# Shaping a minibinder against a RidA family protein

A lone tryptophan sits at the end of a helix in this site, among small nonpolar side chains, charged residues and a proline-bearing loop. The site belongs to a RidA family protein from Pseudomonadota, and the binder was an 89-residue minibinder. Every structure and binding outcome here was computed, and none was measured.

Target sequence: MLDVVDITNAQSPCPAVPSGGFPREYRHPSIDIGCAMEYLESNTRYSKAVVHGDTVYLAGQVAQDPGVDAAGQARQVLEQIDELLGRCGSDKSRVISALVLLKDMRDLDAVNTIWDAWVVPGRMPTRTPMEARLADPRFLVEIQIVAAR

Starting binder: MKISDEELRELLEEILKEIGLDVSEYEIVKKQSVKSSSKDVEEIFAASLLDEDGEAISVILERMKKGEDILTISYGNETYKRRVPKINQ

Co-folded model of the target and the binder:
């Protein structure tokens, strides 16, 4: 019964309805009728990723080496996003939305060149680019991702 | 930077074989270039490809102002970087 459901991994959205009534002795940990929370790489202030049910939320990503131009920073950011999504059981074909923060909108063409090569054709997420003062003046690009798993 | 479909396929054939990716058939979906404001990079060529299974291949070629160019290929969750001789010299 529950083993078959777990094999299919048919995760449901976070229900408001209580999930009581199932016998506890065969309850499988990966079968989540409610909204399970998983936290990846937390410190005392935030987590790099939080998984809530079928949805992955990534902290905004900035380049590990910001001593390069915006296209170079965007490449690093997207590589980091790929790694985090993989660790959460997801990938870039499952991205739902992206917030693209640029220190200077004049870098948009360069970032778009990198972005367009990264997205999966036919599976482009929603996307909003905007200008923002980022946490460190060396950061030119920050990208925040929400994805399905 | 102007890289024809044939030139791109030749470059990828060599590199994909070297990194062990058995991708013999793919569609080139988009190619574009942009000038770089970096002091080390002159121009960036980028391409988006799809293999037979719908898996994306991302290609970034950085035309370096000095030395060899840098080719970055992403496939699945893996990223591969190689220095390559300049194309379209």
């Amino acid at each position: 019964m529950l083993d078959v459901v777990d094999i299919t991994n048919a995760q449901s959205p976070c229900p408001a309805v209580p999930s009581g009534g199932f016998p506890r002795e065969y309850r499988h940990p990966s079968i989540d009728i409610g909204c399970a929370m998983e936290y990846l790489e937390s410190n005392t202030r935030y987590s790099k990723a939080v998984v809530h049910g079928d949805t992955v939320y990534l902290a905004g990503q900035v380049a590990q080496d910001p001593g390069v131009d915006a296209a170079g920073q965007a490449r690093q950011v997207l590589e980091q996003i790929d790694e985090l999504l993989g660790r959460c059981g997801s990938d870039k074909s499952r991205v739902i939305s992206a917030l693209v923060l640029l220190k200077d909108m004049r870098d948009l063409d360069a970032v778009n060149t990198i972005w367009d090569a990264w997205v999966v054709p036919g599976r482009m997420p929603t996307r909003t680019p905007m200008e923002a003062r980022l946490a460190d003046p060396r950061f030119l690009v920050e990208i925040q991702i929400v994805a399905a798993r | 930077m102007k890289i024809s479909d044939e030139e791109l396929r030749e470059l990828l054939e060599e590199i994909l074989k070297e990194i062990g990716l058995d991708v013999s058939e793919y569609e080139i979906v988009k190619k574009q270039s942009v000038k770089s404001s970096s002091k080390d990079v002159e121009e960036i060529f980028a391409a988006s490809l799809l293999d037979e299974d719908g898996e994306a291949i991302s290609v970034i070629l950085e035309r370096m102002k000095k030395g060899e160019d840098i080719l970055t290929i992403s496939y699945g969750n893996e990223t591969y970087k190689r220095r390559v001789p300049k194309i379209n010299q």

All mutations were in the binder. Each candidate was built from and compared with the reference, the best design so far, and its mutations were carried forward only if it won.

## 1. V29Q and E62I

Together, V29Q and E62I probably cost affinity. The binder's Val29 had rested against the target's Pro121, and its Glu62 had formed a salt bridge with the target's Arg75. Isoleucine cannot pair charges, which may have mattered, but the candidate had no reliable bound structure to inspect.

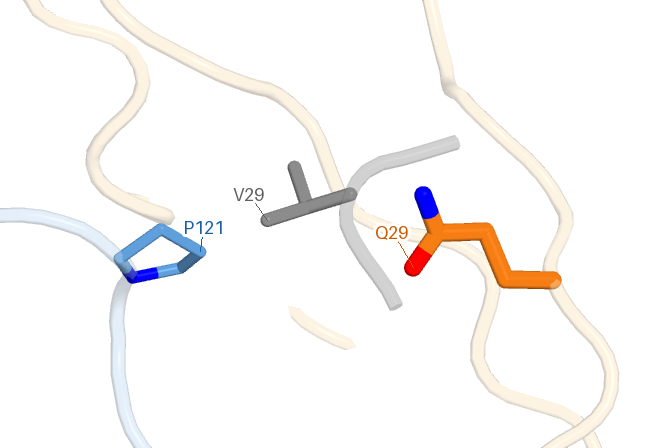
V29Q, overlaid on the reference pose, is shown by the target's Pro121, with the old side chain gray, the new one orange and target residues blue. Here and below, any dashes link polar atoms that lie close in one sampled model; some don't hold up in repeat predictions, and the text doesn't count them.

## 2. S48N, G76L and I87L

Introducing S48N, G76L and I87L decreased predicted affinity. The binder's Ser48 had lain against the target's Ala117, while loop positions 76 and 87 had no lasting target contacts. The candidate's placement was uncertain, so contacts could not identify the cause.

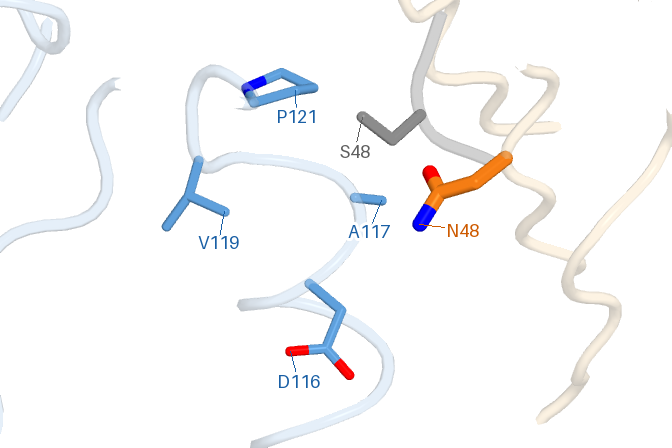
S48N is shown with the target's Asp116, Ala117, Val119 and Pro121.

## 3. A47S, S48R and A56Q

A47S, S48R and A56Q yielded a binder predicted to grip less firmly. Binder positions 47 and 48 had been near the target's Ala117, and position 56 against its Val120. Long polar side chains may have fitted this nonpolar patch poorly, though no dependable pose emerged.

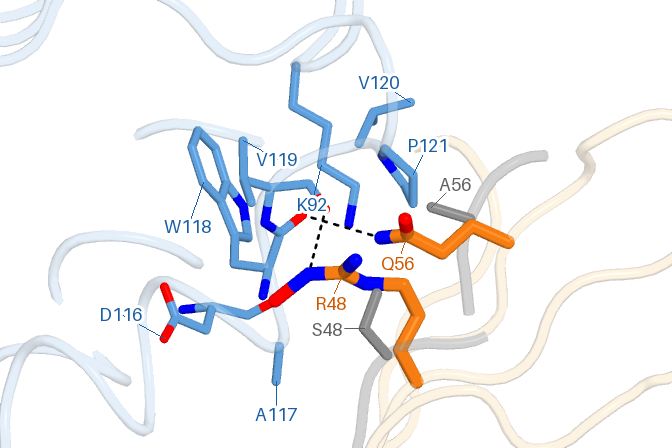
S48R and A56Q are shown with target residues including Ala117, Trp118 and Val120.

## 4. V34Y, I44S and A47Y

With V34Y, I44S and A47Y, modelled recognition was poorer. The binder's Val34 had nestled against the target's Ala110 and Thr113, while Ile44 and Ala47 only grazed the target. The tyrosines may have crowded the sheet against the helix, but the docking was too uncertain to tell.

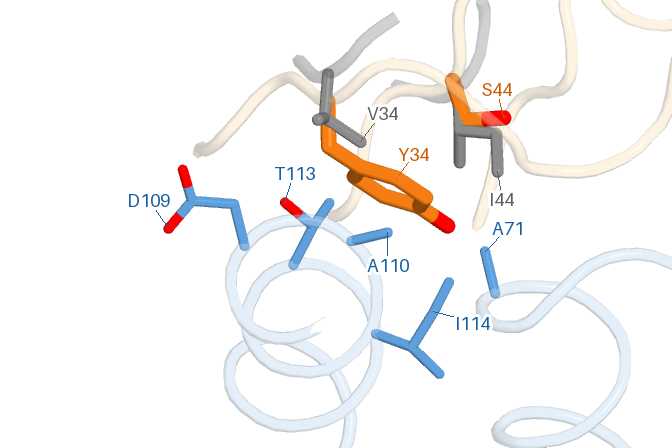
V34Y and I44S, overlaid on the reference pose, are shown near the target's Ala71, Ala110 and Thr113.

## 5. L50W and A56L

The L50W and A56L candidate was predicted to bind worse. The binder's Leu50 and Ala56 had covered the target's Pro121 and Val120, respectively. Both replacements were nonpolar but larger, so the lack of a settled pose may have reflected limited room.

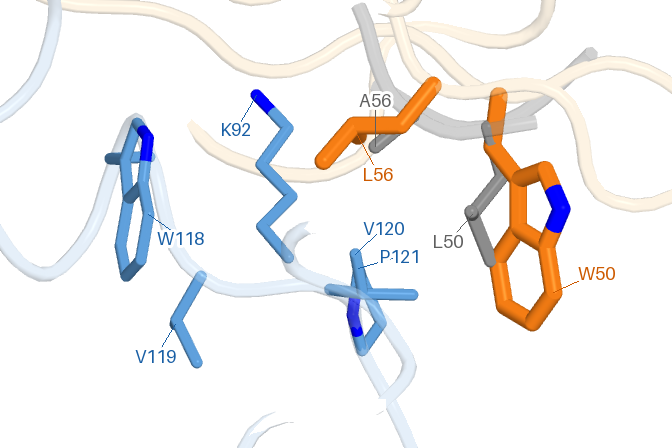
A56L and L50W are shown with target residues including Val120 and Pro121.

## 6. A47Y and N77T

Versus the reference, A47Y with N77T bound worse in the prediction. The binder's Ala47 had brushed the target's Ala117, and its Asn77 the target's Asp82, Gly86 and Asp91. Such faint contacts did not explain the loss of a credible pose.

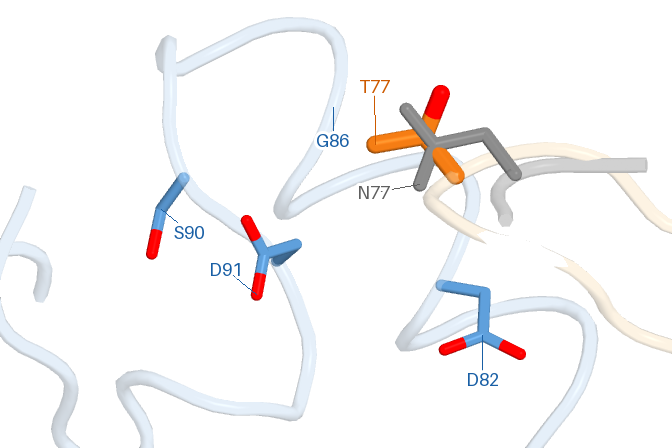
N77T is shown with the target's Asp82, Gly86, Ser90 and Asp91.

## 7. A47L and S58M

A47L and S58M probably weakened binding. Beside the light touch from Ala47, the binder's Ser58 had hydrogen-bonded to the backbone of the target's Ala117. Methionine has no hydroxyl to do that, one possible reason the complex became uncertain.

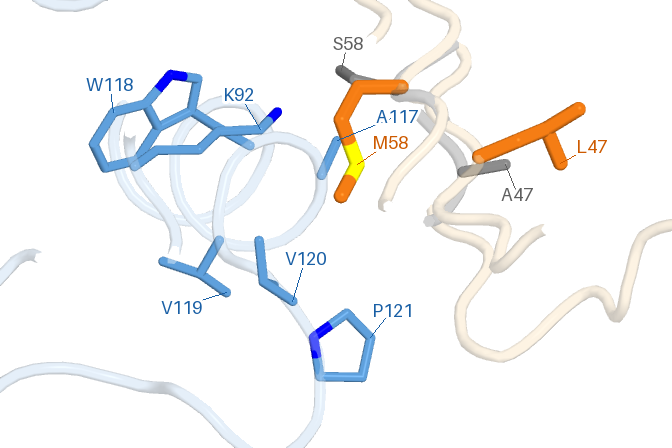
S58M and A47L, overlaid on the reference pose, are shown near the target's Ala117 and Trp118.

## 8. A46N and K81Y

Introducing A46N and K81Y lowered computed affinity and left no trustworthy pose. The binder's Ala46 had sat against the target's Thr113, and its Lys81 near the target's similarly charged Arg75. Any relief from removing that repulsion was apparently outweighed.

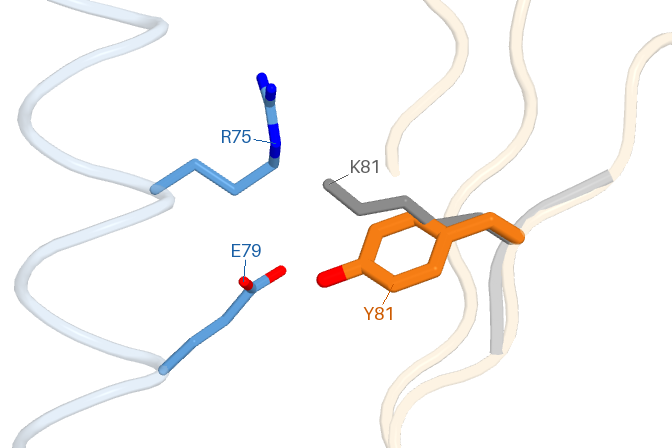
K81Y, overlaid on the reference pose, is shown with the target's Arg75 and Glu79.

## 9. A46G and L50Y

A46G and L50Y gave a looser predicted grip. Glycine removed the binder methyl group that had met the target's Thr113, and tyrosine replaced the leucine on the target's Pro121. Glycine can also destabilize a strand, but without a clear pose neither mutation could be blamed.

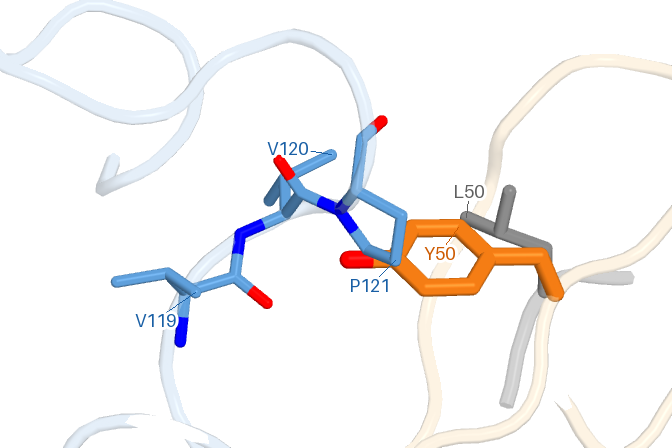
L50Y, overlaid on the reference pose, is shown with the target's Val119, Val120 and Pro121.

## 10. Q32E, D51S and G76L

With Q32E, D51S and G76L, predicted recognition improved greatly, and this candidate became the reference. The binder's Gln32 had hydrogen-bonded to the target's Asp116. Glu32 instead bonded to the target's Thr113 and still lay against it, despite the like charge of nearby Asp116. The binder's Leu76 skimmed the target's Asp82, Asp91 and Lys92, while Ser51 made no steady contact.

Elsewhere, the binder's Ser38 traded packing on the target's Asp69 for hydrogen bonds to it and contact with the target's Val68. The binder's Val29 left the target's Pro121, and its Lys30 lost a salt bridge to the target's Asp116. The whole interface may have settled differently, and no single mutation could be credited.

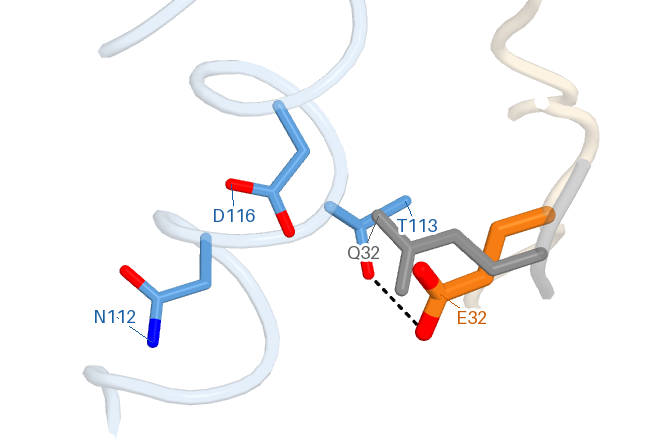
Q32E is shown with the target's Asn112, Thr113 and Asp116.

## 11. L76A and N77D

The L76A and N77D candidate was predicted to bind far worse, with no reliable pose. In the new reference, the binder's Asn77 lay against the target's Gly86 and Asp91 and hydrogen-bonded to the backbone of its Ser90. Aspartate may have repelled Asp91, while alanine pared back the lightly touching Leu76.

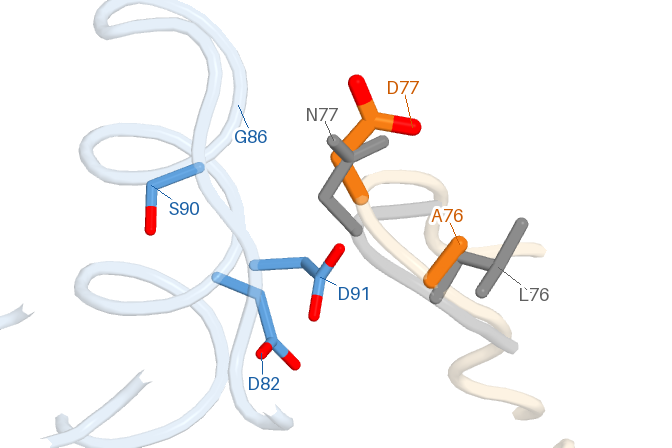
N77D and L76A are shown with the target's Asp82, Gly86, Ser90 and Asp91.

## 12. L50E, S74D and L76H

Versus the reference, L50E, S74D and L76H gave much weaker modelled binding. The binder's Ser74 had hydrogen-bonded to the target's Asp82 and Lys92, close to where Leu76 grazed. New negative charges beside the target's Asp82 and nonpolar Pro121 were plausible liabilities, though the placement was unresolved.

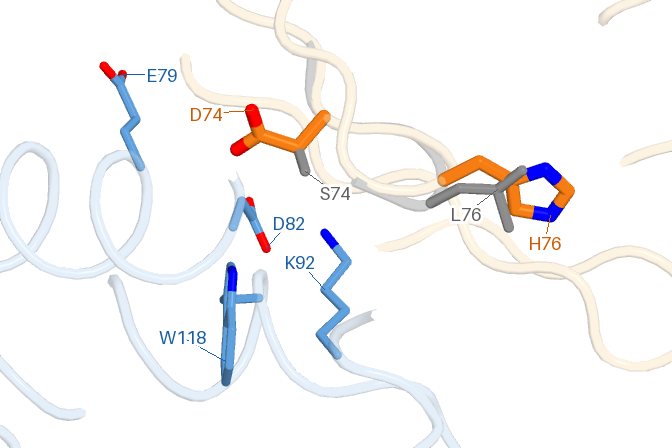
S74D and L76H, overlaid on the reference pose, are shown with the target's Glu79, Asp82, Lys92 and Trp118.

## 13. S48N and E78K

S48N and E78K probably gained affinity, and both entered the reference. Where Ser48 had simply touched the target's Ala117, Asn48 hydrogen-bonded to the backbone of the target's Asp116, Ala117 and Val119, and lay against Ala117 and Pro121. An amide suits the exposed backbone at a helix end. The binder's Lys30 also regained its salt bridge, while Lys78 made no lasting contact.

Asn48 was the likelier contributor, though it was never tested alone. Candidate 2 had also carried Asn48 and Leu76, so its loss may have come from I87L or from lacking the other adopted mutations.

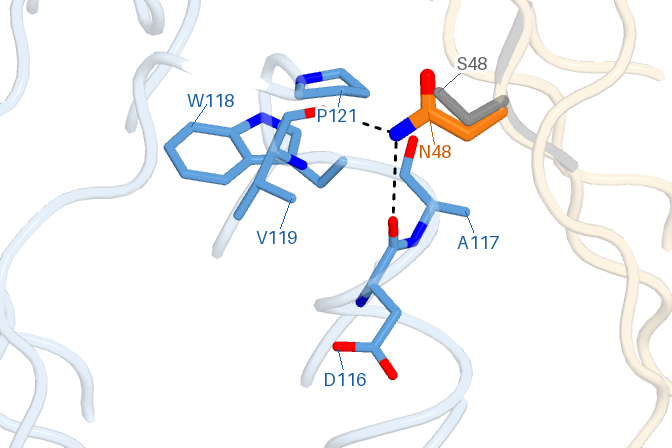
S48N is shown with the target's Asp116, Ala117, Trp118, Val119 and Pro121.

## 14. E32S, E62L and K81R

Introducing E32S, E62L and K81R sharply decreased predicted affinity and left the pose in doubt. Serine shortened the binder's reach toward the target's Thr113, and leucine could not keep the salt bridge to its Arg75. The binder's Lys81 had paired with the target's Glu79, and arginine retained the charge but changed the shape.

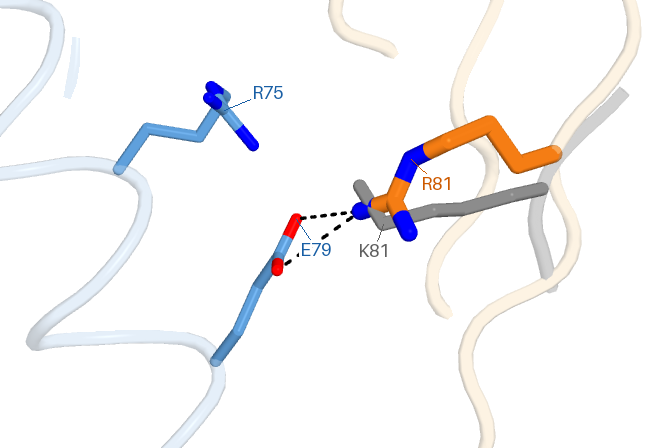
K81R is shown with the target's Arg75 and Glu79.

## 15. E32K, S38E and L50Q

E32K, S38E and L50Q yielded a far weaker predicted grip, although the complex remained well defined. The binder's Lys32 gave up the hydrogen bond to the target's Thr113 for a salt bridge with its Asp109. Glu38 kept a bond to the backbone of the target's Asp69 but lost serine's other bond and brought a like charge close. Gln50 stayed on the target's Pro121 and added a bond to its backbone.

The binder's Val29 returned to Pro121, while its Ile44 left the target's Ala71. The new contacts apparently did not make up for the losses and the repulsion.

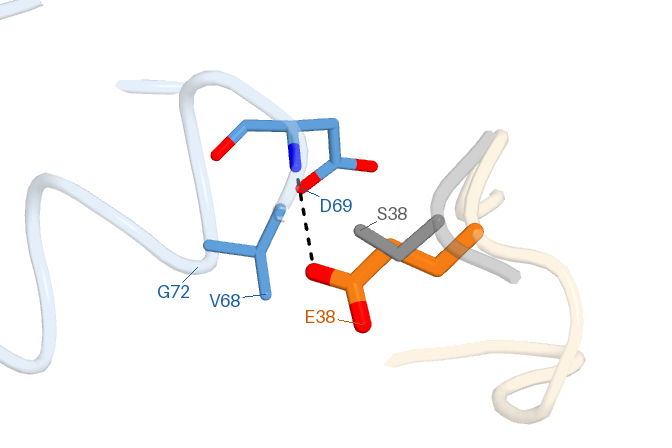
S38E is shown with the target's Val68, Asp69 and Gly72.

## 16. A47D, E62R and L76I

With A47D, E62R and L76I, computed recognition was far poorer, and no convincing pose emerged. Reversing the charge at binder position 62 would set arginine against the target's Arg75, formerly a salt-bridge partner. That was a plausible cause, but the lightly touching positions 47 and 76 could also have contributed.

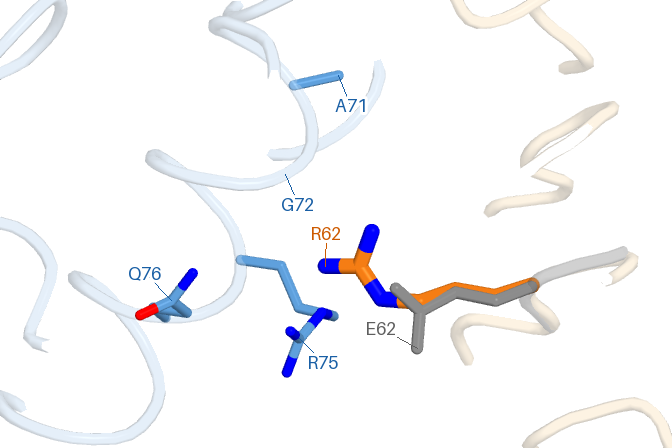
E62R, overlaid on the reference pose, is shown with target residues including Gly72 and Arg75.

## 17. A47W and I60H

The A47W and I60H candidate was expected to bind much worse and could not be placed reliably. The binder's Ile60 had fitted against the target's Arg75 and Ile114, a contact that polar histidine may have matched poorly. Tryptophan also added bulk where alanine had only brushed the target's Ala117.

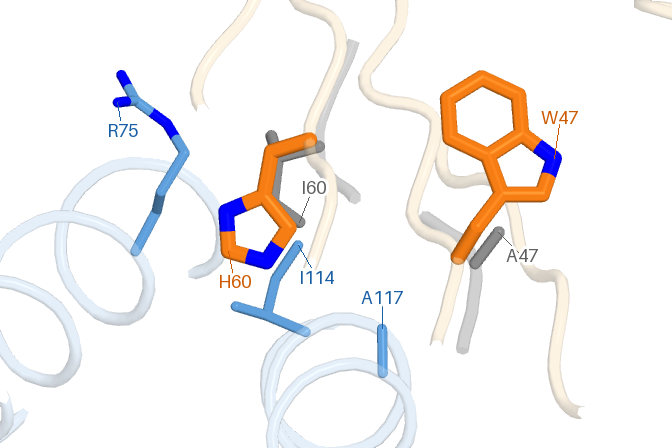
I60H and A47W are shown with the target's Arg75, Ile114 and Ala117.

## 18. S38M, I44V and L50I

Versus the reference, S38M, I44V and L50I gave far worse predicted binding and an uncertain complex. Methionine lacked the hydroxyl for bonding to the target's Asp69. The subtler swaps may have disturbed the binder's fit against the target's Ala71 and Pro121.

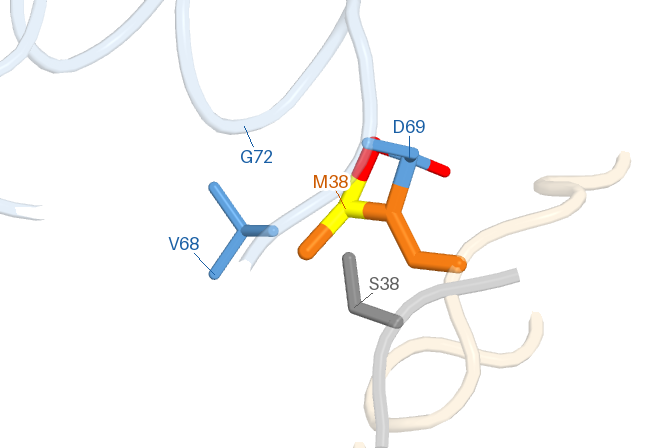
S38M is shown with the target's Val68, Asp69 and Gly72.

## The resulting design

Candidate 13 was the overall best, carrying Q32E, S48N, D51S, G76L and E78K. It was predicted to bind far better than the starting design, with a confidently modelled interface.

Final binder: MKISDEELRELLEEILKEIGLDVSEYEIVKKESVKSSSKDVEEIFAANLLSEDGEAISVILERMKKGEDILTISYLNKTYKRRVPKINQ

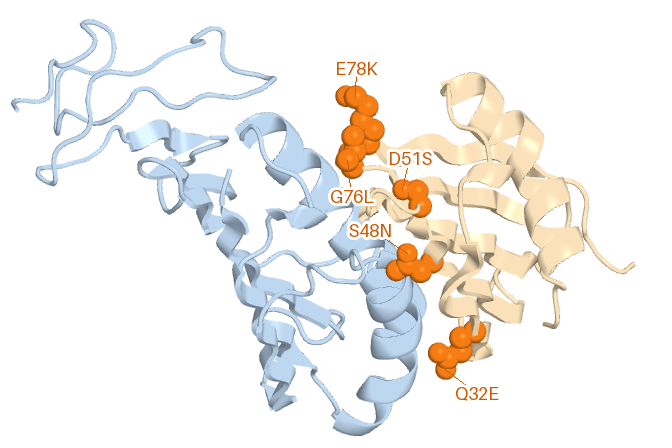
The whole final complex is shown with the target pale blue, the binder pale orange and side chains that differ from the start as orange spheres.

## What this target wants

The predictions favored a binder sheet with compact nonpolar side chains against the target's helices: Val34 and Ala46 at Thr113, Ile44 at Ala71, and Ile60 at Ile114. The binder's Ala56 and Leu50 covered the target's Val120 and Pro121, while its Asn48 and Ser58 bonded to target backbone around the helix end.

Around that core, the predictions favored small hydroxyl groups at binder positions 36 and 38 for the target's Asp69, and at 74 for its Asp82 and Lys92. The binder's neutral Asn77 suited the target's Ser90 and Asp91, and its Glu32 bonded to the target's Thr113. Salt bridges joined the binder's Lys30, Glu62 and Lys81 to the target's Asp116, Arg75 and Glu79, respectively.

The predictions disfavored extra bulk on the sheet, acids at binder positions 38, 74 and 77, and removal of the acid at 62. Every candidate that replaced the binder's Ala47 or Leu50 also lost. Because mutations always came in groups, these preferences remain inferences about individual positions.